# A minibinder against the bacterial ribonuclease VapC

Target sequence: MRAVIDTNILIDYLAGVQAARDELTRHAGASISAITWMEVLVGAADEPETERLRWFLSGFQRIPIDDAVAELAVEIRRKNRMRLPDAIIWASARSIGGLLVTRNTKDFPPEDPGVRVPYALPGGDSQ

Starting binder sequence: DDREEIERLERIVLPKLRVLVREASRDFEAKRAAGGEAARRARRTLAVPWFMLDYYRAELDRLLQ

Computed backbone of the complex, before any changes:
């Protein structure tokens, strides 16, 4: 099952969290949603960092928001109390039959077989 | 073909990445004790070539199988 990495895992890795590095190394060929791609890039402080982050993101397969992802996101949003960006992230994972890897247990139920919560940080979830 | 890509990874890509990681790691270690934004920026700078090194090592392993 291919992993789809949520934004918070990538931010943790970039901040030096070892558990995030361990998680990324277990998922060769991992994908990211278009939402995650955008969220990582908007966090860049300047153009040199933007260029480095584009290079980093090139190591993942980006899942576009096509018609299939959009229709799944509508269904997920209607069935769950979550914001549309999170629904698109989950829809992206489901569109490829993938495993969503995330720390966000508020929006993504850890009981779902398509959701993997690989670690927790002190003080709970952020982002 | 795979042989040309293996040679590129072994001769060019991986050696360059090892140098980048070493240089960024040295920079981060020099700033780590003082902390603050400079240390955080140095860690983010290190994280990227480090990930790409792991990425291309895995690619090479796949090609050698």
């Amino acid at each position: 099952m291919r992993a789809v990495i949520d934004t918070n895992i990538l931010i943790d890795y970039l901040a030096g969290v070892q558990a995030a590095r361990d998680e990324l190394t277990r998922h060769a060929g991992a994908s990211i949603s278009a939402i995650t791609w955008m969220e990582v890039l908007v966090g860049a402080a300047d153009e040199p960092e933007t260029e480095r982050l584009r290079w980093f993101l090139s190591g993942f397969q980006r899942i576009p928001i096509d018609d299939a992802v959009a229709e799944l996101a509508v269904e997920i949003r209607r069935k769950n109390r979550m914001r549309l960006p999170d629904a698109i992230i989950w829809a992206s994972a489901r569109s490829i039959g993938g495993l969503l890897v995330t720390r966000n247990t508020k929006d993504f139920p850890p009981e779902d077989p398509g959701v993997r919560v690989p670690y927790a940080l002190p003080g709970g979830d952020s982002q | 073909d795979d042989r040309e890509e293996i040679e590129r990874l072994e001769r060019i890509v991986l050696p360059k990445l090892r140098v980048l990681v070493r240089e960024a790691s040295r920079d981060f270690e020099a700033k780590r004790a003082a902390g603050g934004e400079a240390a955080r920026r140095a860690r983010r700078t290190l994280a990227v070539p480090w990930f790409m090194l792991d990425y291309y090592r895995a690619e090479l392993d796949r090609l050698l199988q």

However plausible they look, all structures and binding effects here are predictions, not measurements.

## The middle of the binder's second helix

Relative to the starting binder, our first running best, p.Phe51Met reduces predicted binding. Binder Phe51 nestles among target Tyr13, Leu24, Phe56, Gly59 and Phe60, with a backbone hydrogen bond to Tyr13. The methionine design cannot be placed reliably on the target, which suggests that a flexible chain substitutes poorly for a flat ring.

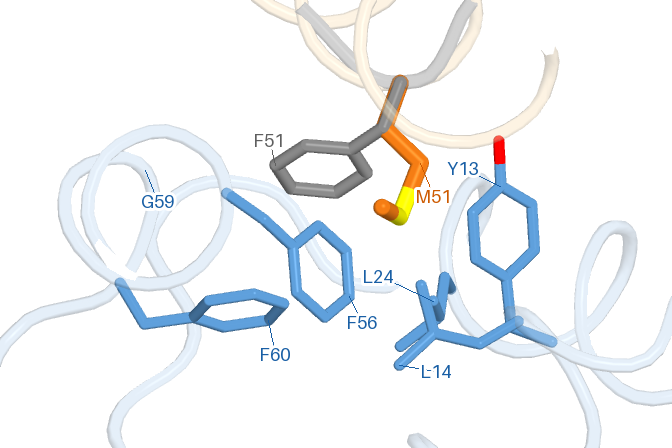
p.Phe51Met overlaid on the earlier pose, with the old side chain gray, the new one orange, and target residues including Tyr13, Phe56 and Phe60 blue. In every panel, a dashed line is a polar contact in that particular model; the text follows the consensus of the predictions, so the two can differ.

For the pair p.Arg44Trp and p.Val48Gln, the prediction is unfavorable. Binder Arg44 forms a salt bridge with target Glu49, while Val48 rests against target Arg52, Trp55 and Phe56. The design has no dependable binding geometry, and either the lost charge or the added polarity could be responsible.

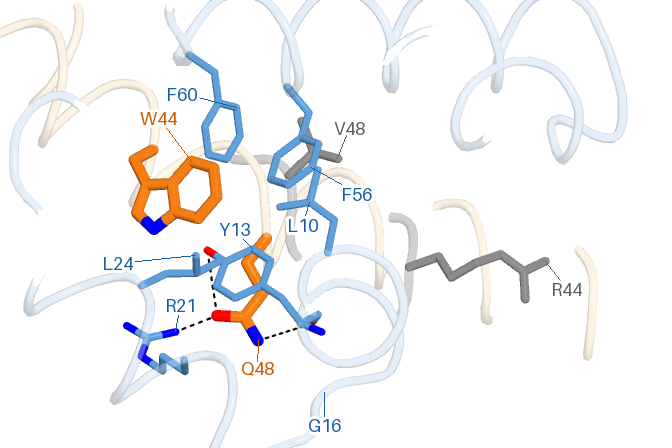
p.Arg44Trp and p.Val48Gln, shown with target residues including Tyr13, Arg21 and Phe56.

I'd call p.Phe51Trp a loser for predicted binding. Tryptophan keeps the position aromatic, yet the modelled complex becomes uncertain. The space between target Tyr13, Phe56 and Phe60 probably selects for size and shape too.

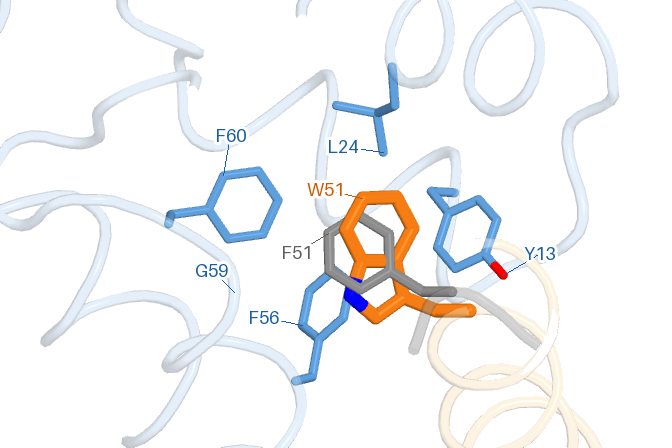
p.Phe51Trp among target Tyr13, Leu24, Phe56 and Phe60.

The p.Ala47Phe design sharply reduces computed binding. Binder Ala47 lies against target Tyr13 and Leu14, close enough for a backbone hydrogen bond to Tyr13. No trustworthy arrangement emerges with phenylalanine, likely because this close approach leaves no room for a ring.

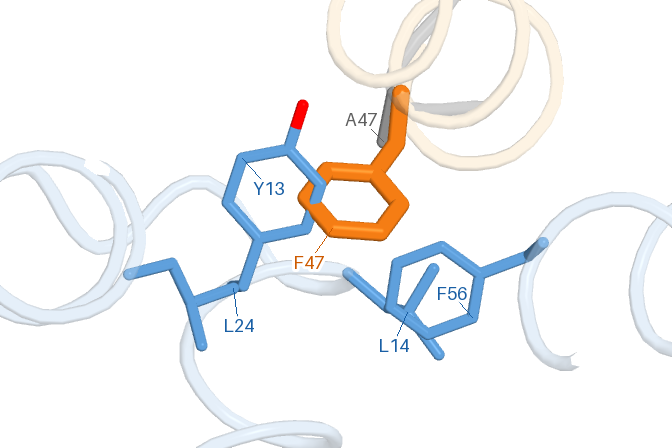
p.Ala47Phe overlaid on the earlier pose, near target Tyr13 and Leu14.

The predicted effect of p.Met52Asn is unfavorable. Binder Met52 leans on target Trp55, whereas the asparagine design has no clear placement. A polar amide may be a poor neighbor for the indole ring.

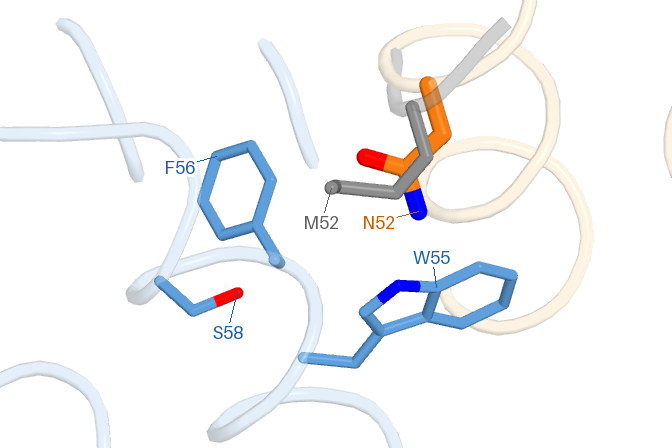
p.Met52Asn with target Trp55, Phe56 and Ser58.

## The second helix's arginines and their neighbors

I'd rate p.Arg44Glu with p.Arg62Lys a heavy loser for modelled binding. Binder Arg62 has no lasting target contact, but the mutation at 44 puts a negative charge where arginine pairs with target Glu49. Repulsion is a reasonable guess, although the complex is uncertain and the mutations are not separated.

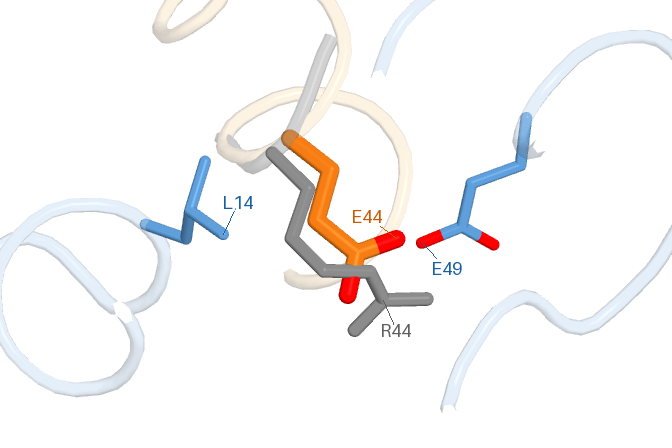
p.Arg44Glu overlaid on the earlier pose, near target Leu14 and Glu49.

Together, p.Arg43Asn and p.Trp50Tyr weaken predicted binding. Binder Arg43 touches target Gly16 in a loop, and binder Trp50 lies against target Arg21. Both replacements are smaller and may cover less surface, but this design, whose placement is unresolved, cannot tell us which matters.

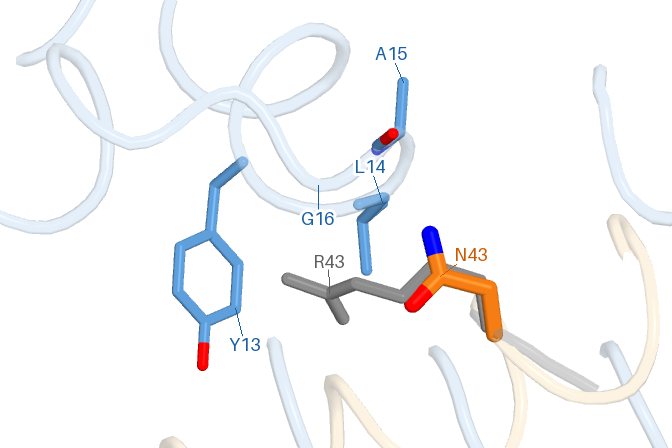
p.Arg43Asn beside target Tyr13, Leu14, Ala15 and Gly16.

For p.Val48Gln alone, the prediction is strongly unfavorable. No reliable complex forms in the model, presumably because an amide fits badly where valine meets target Trp55 and Phe56. The earlier design that also carries p.Arg44Trp suffers less, a difference the contacts do not explain.

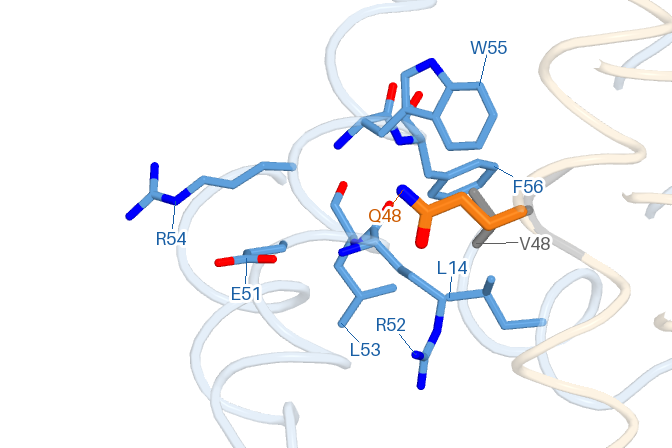
p.Val48Gln overlaid on the earlier pose, near target Arg52, Trp55 and Phe56.

I'd call p.Val48Leu another big loser for expected binding. Leucine is hydrophobic, yet it too leaves the binder without a settled position. Both replacements reach farther than valine, so the site appears to need a compact side chain.

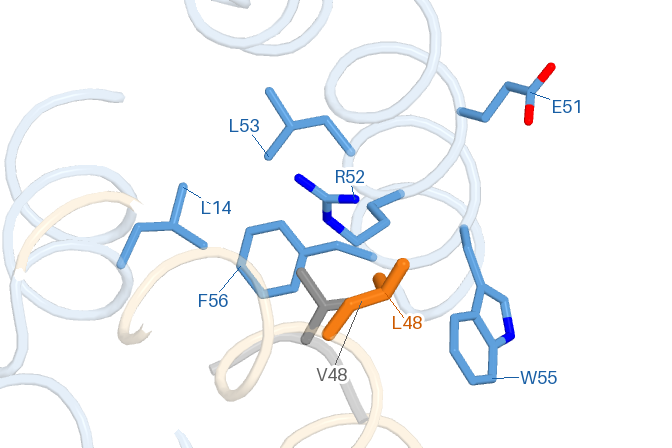
p.Val48Leu overlaid on the earlier pose, with target Arg52, Trp55 and Phe56.

The p.Arg62Ala mutation does essentially nothing to predicted binding. Neither side chain keeps in contact with the target, which fits a position outside the interface. The starting binder remains the running best.

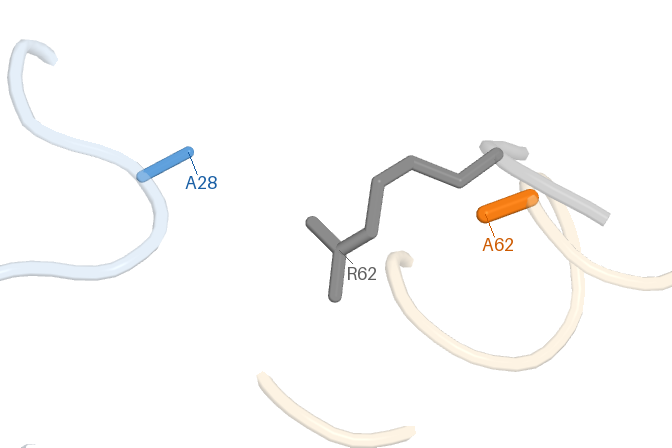
p.Arg62Ala, shown with target Ala28.

The combination of p.Arg43Ile and p.Met52Ile is computed to be highly unfavorable. Long, flexible side chains beside target Gly16 and Trp55 give way to ones that branch near the backbone. That bulk may disturb the fit, but the geometry is doubtful and neither mutation is isolated.

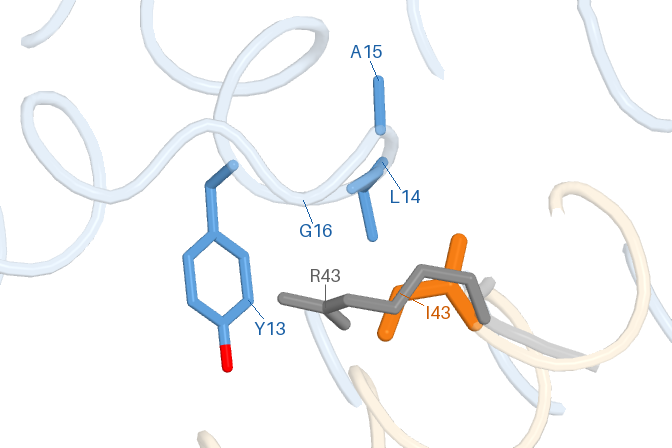
p.Arg43Ile overlaid on the earlier pose, beside target Leu14, Ala15 and Gly16.

## Around target Arg21 and the aromatic patch

I'd call p.Trp50Glu a big winner for predicted binding. Where binder Trp50 simply rests on target Arg21, glutamate forms a salt bridge with it. Binder Asp54 already pairs with that arginine, so a cluster of negative charge seems to suit this site. This design becomes the running best.

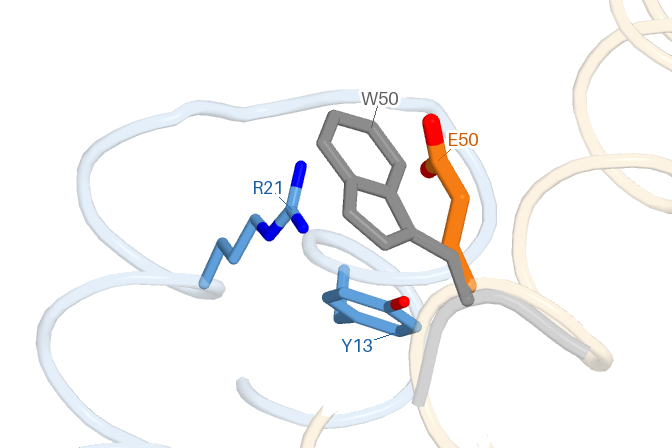
p.Trp50Glu with target Tyr13 and Arg21.

Relative to the new running best, p.Leu20Trp greatly reduces modelled binding. Leu20, on the binder's first helix, touches target Trp55. Tryptophan keeps that contact and also reaches target Arg52, but binder Val48 loses its hold on Trp55. The larger ring may gain surface at the expense of more valuable packing.

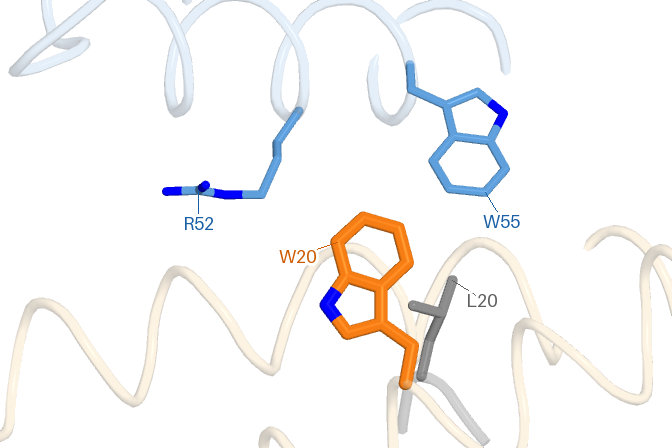
p.Leu20Trp beside target Arg52 and Trp55.

The forecast for p.Glu50Tyr is strongly unfavorable. Tyrosine both lies against target Arg21 and hydrogen-bonds to it, but the salt bridge is gone. With tryptophan and tyrosine both well behind glutamate, charge looks like the deciding property here.

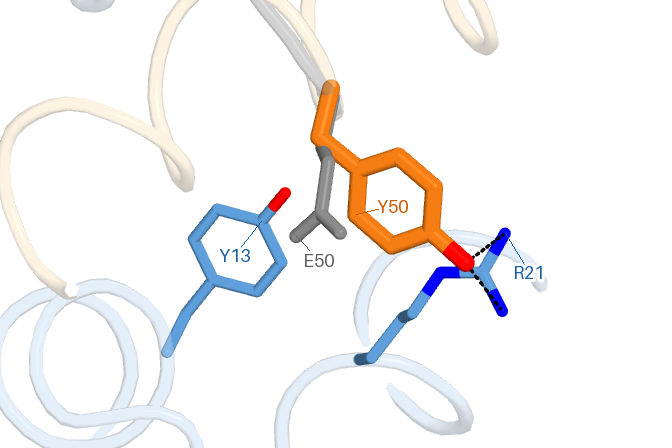
p.Glu50Tyr with target Tyr13 and Arg21.

I'd count p.Phe51Ile a severe loser for computed binding. Without the ring that meets target Tyr13, Phe56 and Phe60, the binder again has no convincing placement, even with Glu50 present. Methionine, tryptophan and isoleucine all fall short, pointing to a specific fit for phenylalanine.

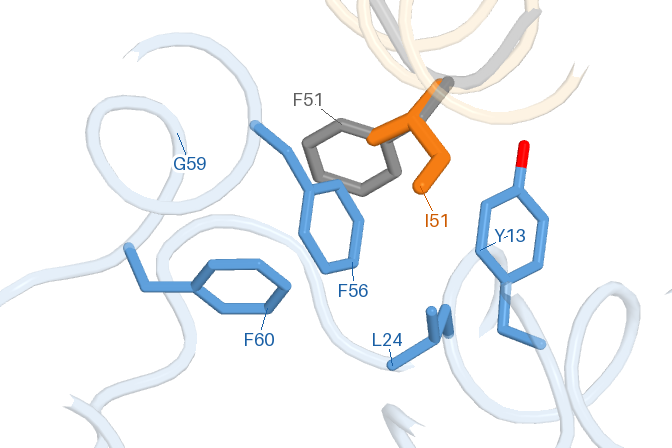
p.Phe51Ile overlaid on the earlier pose, among target Tyr13, Phe56 and Phe60.

Combining p.Arg41Met and p.Asp54Ser lowers predicted binding steeply. In the running best, binder Arg41 forms a salt bridge with target Asp46, as binder Asp54 does with target Arg21. Met41 only grazes target Glu49, and Ser54 finds no stable partner. Lost charge pairing is the likely cost, though we cannot apportion it.

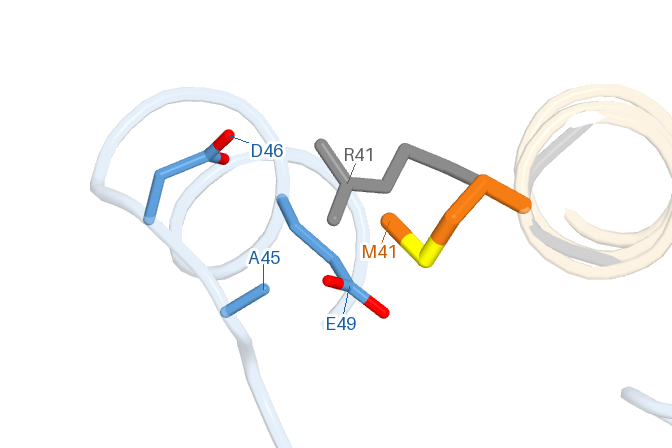
p.Arg41Met near target Ala45, Asp46 and Glu49.

## Around target Arg52 and Trp55

For p.Glu23Ala with p.Met52Gly, the prediction is favorable. Binder position 23, on the first helix, has no persistent target contact before or after, and Gly52 merely brushes target Trp55 where methionine lies against it. Elsewhere, binder Glu50 gains packing against target Arg21, and binder Asp54 against target Thr25. Removing the side chain at 52 may let the helix settle in a way that asparagine and isoleucine do not, but Ala23 could also contribute. Both mutations join the running best.

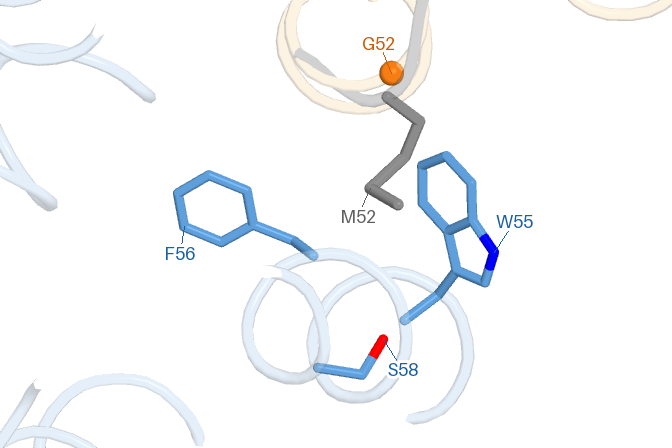
p.Met52Gly with target Trp55, Phe56 and Ser58.

I'd call p.Pro49Tyr a winner for expected binding. Binder Pro49 touches target Trp55 in the starting design but has no consistent partner in the running best. Tyrosine reaches target Arg52 and Trp55, and restores a backbone NH that may steady the helix. These gains apparently outweigh the contacts that binder Phe51 loses with target Leu24 and Gly59, and binder Asp54 with target Thr25. The mutation is kept.

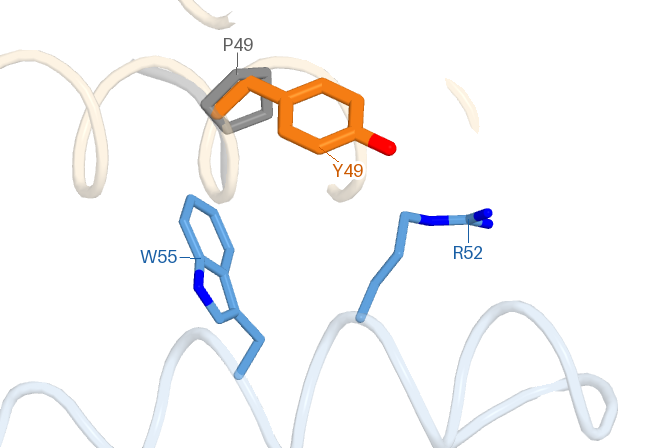
p.Pro49Tyr beside target Arg52 and Trp55.

## The interface as a whole

The best design overall carries p.Glu23Ala, p.Pro49Tyr, p.Trp50Glu and p.Met52Gly, and is predicted to bind far better than the starting binder, with a confidently modelled interface.

Its sequence: DDREEIERLERIVLPKLRVLVRAASRDFEAKRAAGGEAARRARRTLAVYEFGLDYYRAELDRLLQ

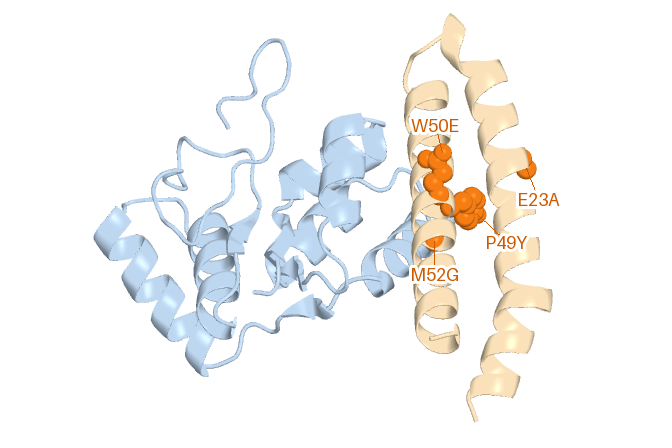
The final complex, with the target pale blue, the binder pale orange, and side chains that differ from the start as orange spheres.

The predictions favor a binder whose second helix presents a closely fitted hydrophobic center. That means a small Ala47 against target Tyr13 and Leu14, a compact Val48 against target Arg52, Trp55 and Phe56, and the ring of Phe51 among target Tyr13, Phe56 and Phe60. Tyrosine is preferred to proline at binder position 49, and glycine does well at 52, at least alongside Ala23.

Around that center, they favor complementary charges. The clearest case is binder Glu50 facing target Arg21. Binder Asp54, Arg44 and Arg41 pair with target Arg21, Glu49 and Asp46 respectively, although their value is inferred only from combined mutations.

They disfavor a bulky ring at binder position 20 or 47, longer side chains at 48, a neutral aromatic at 50, asparagine at 52, and every replacement tried for Phe51.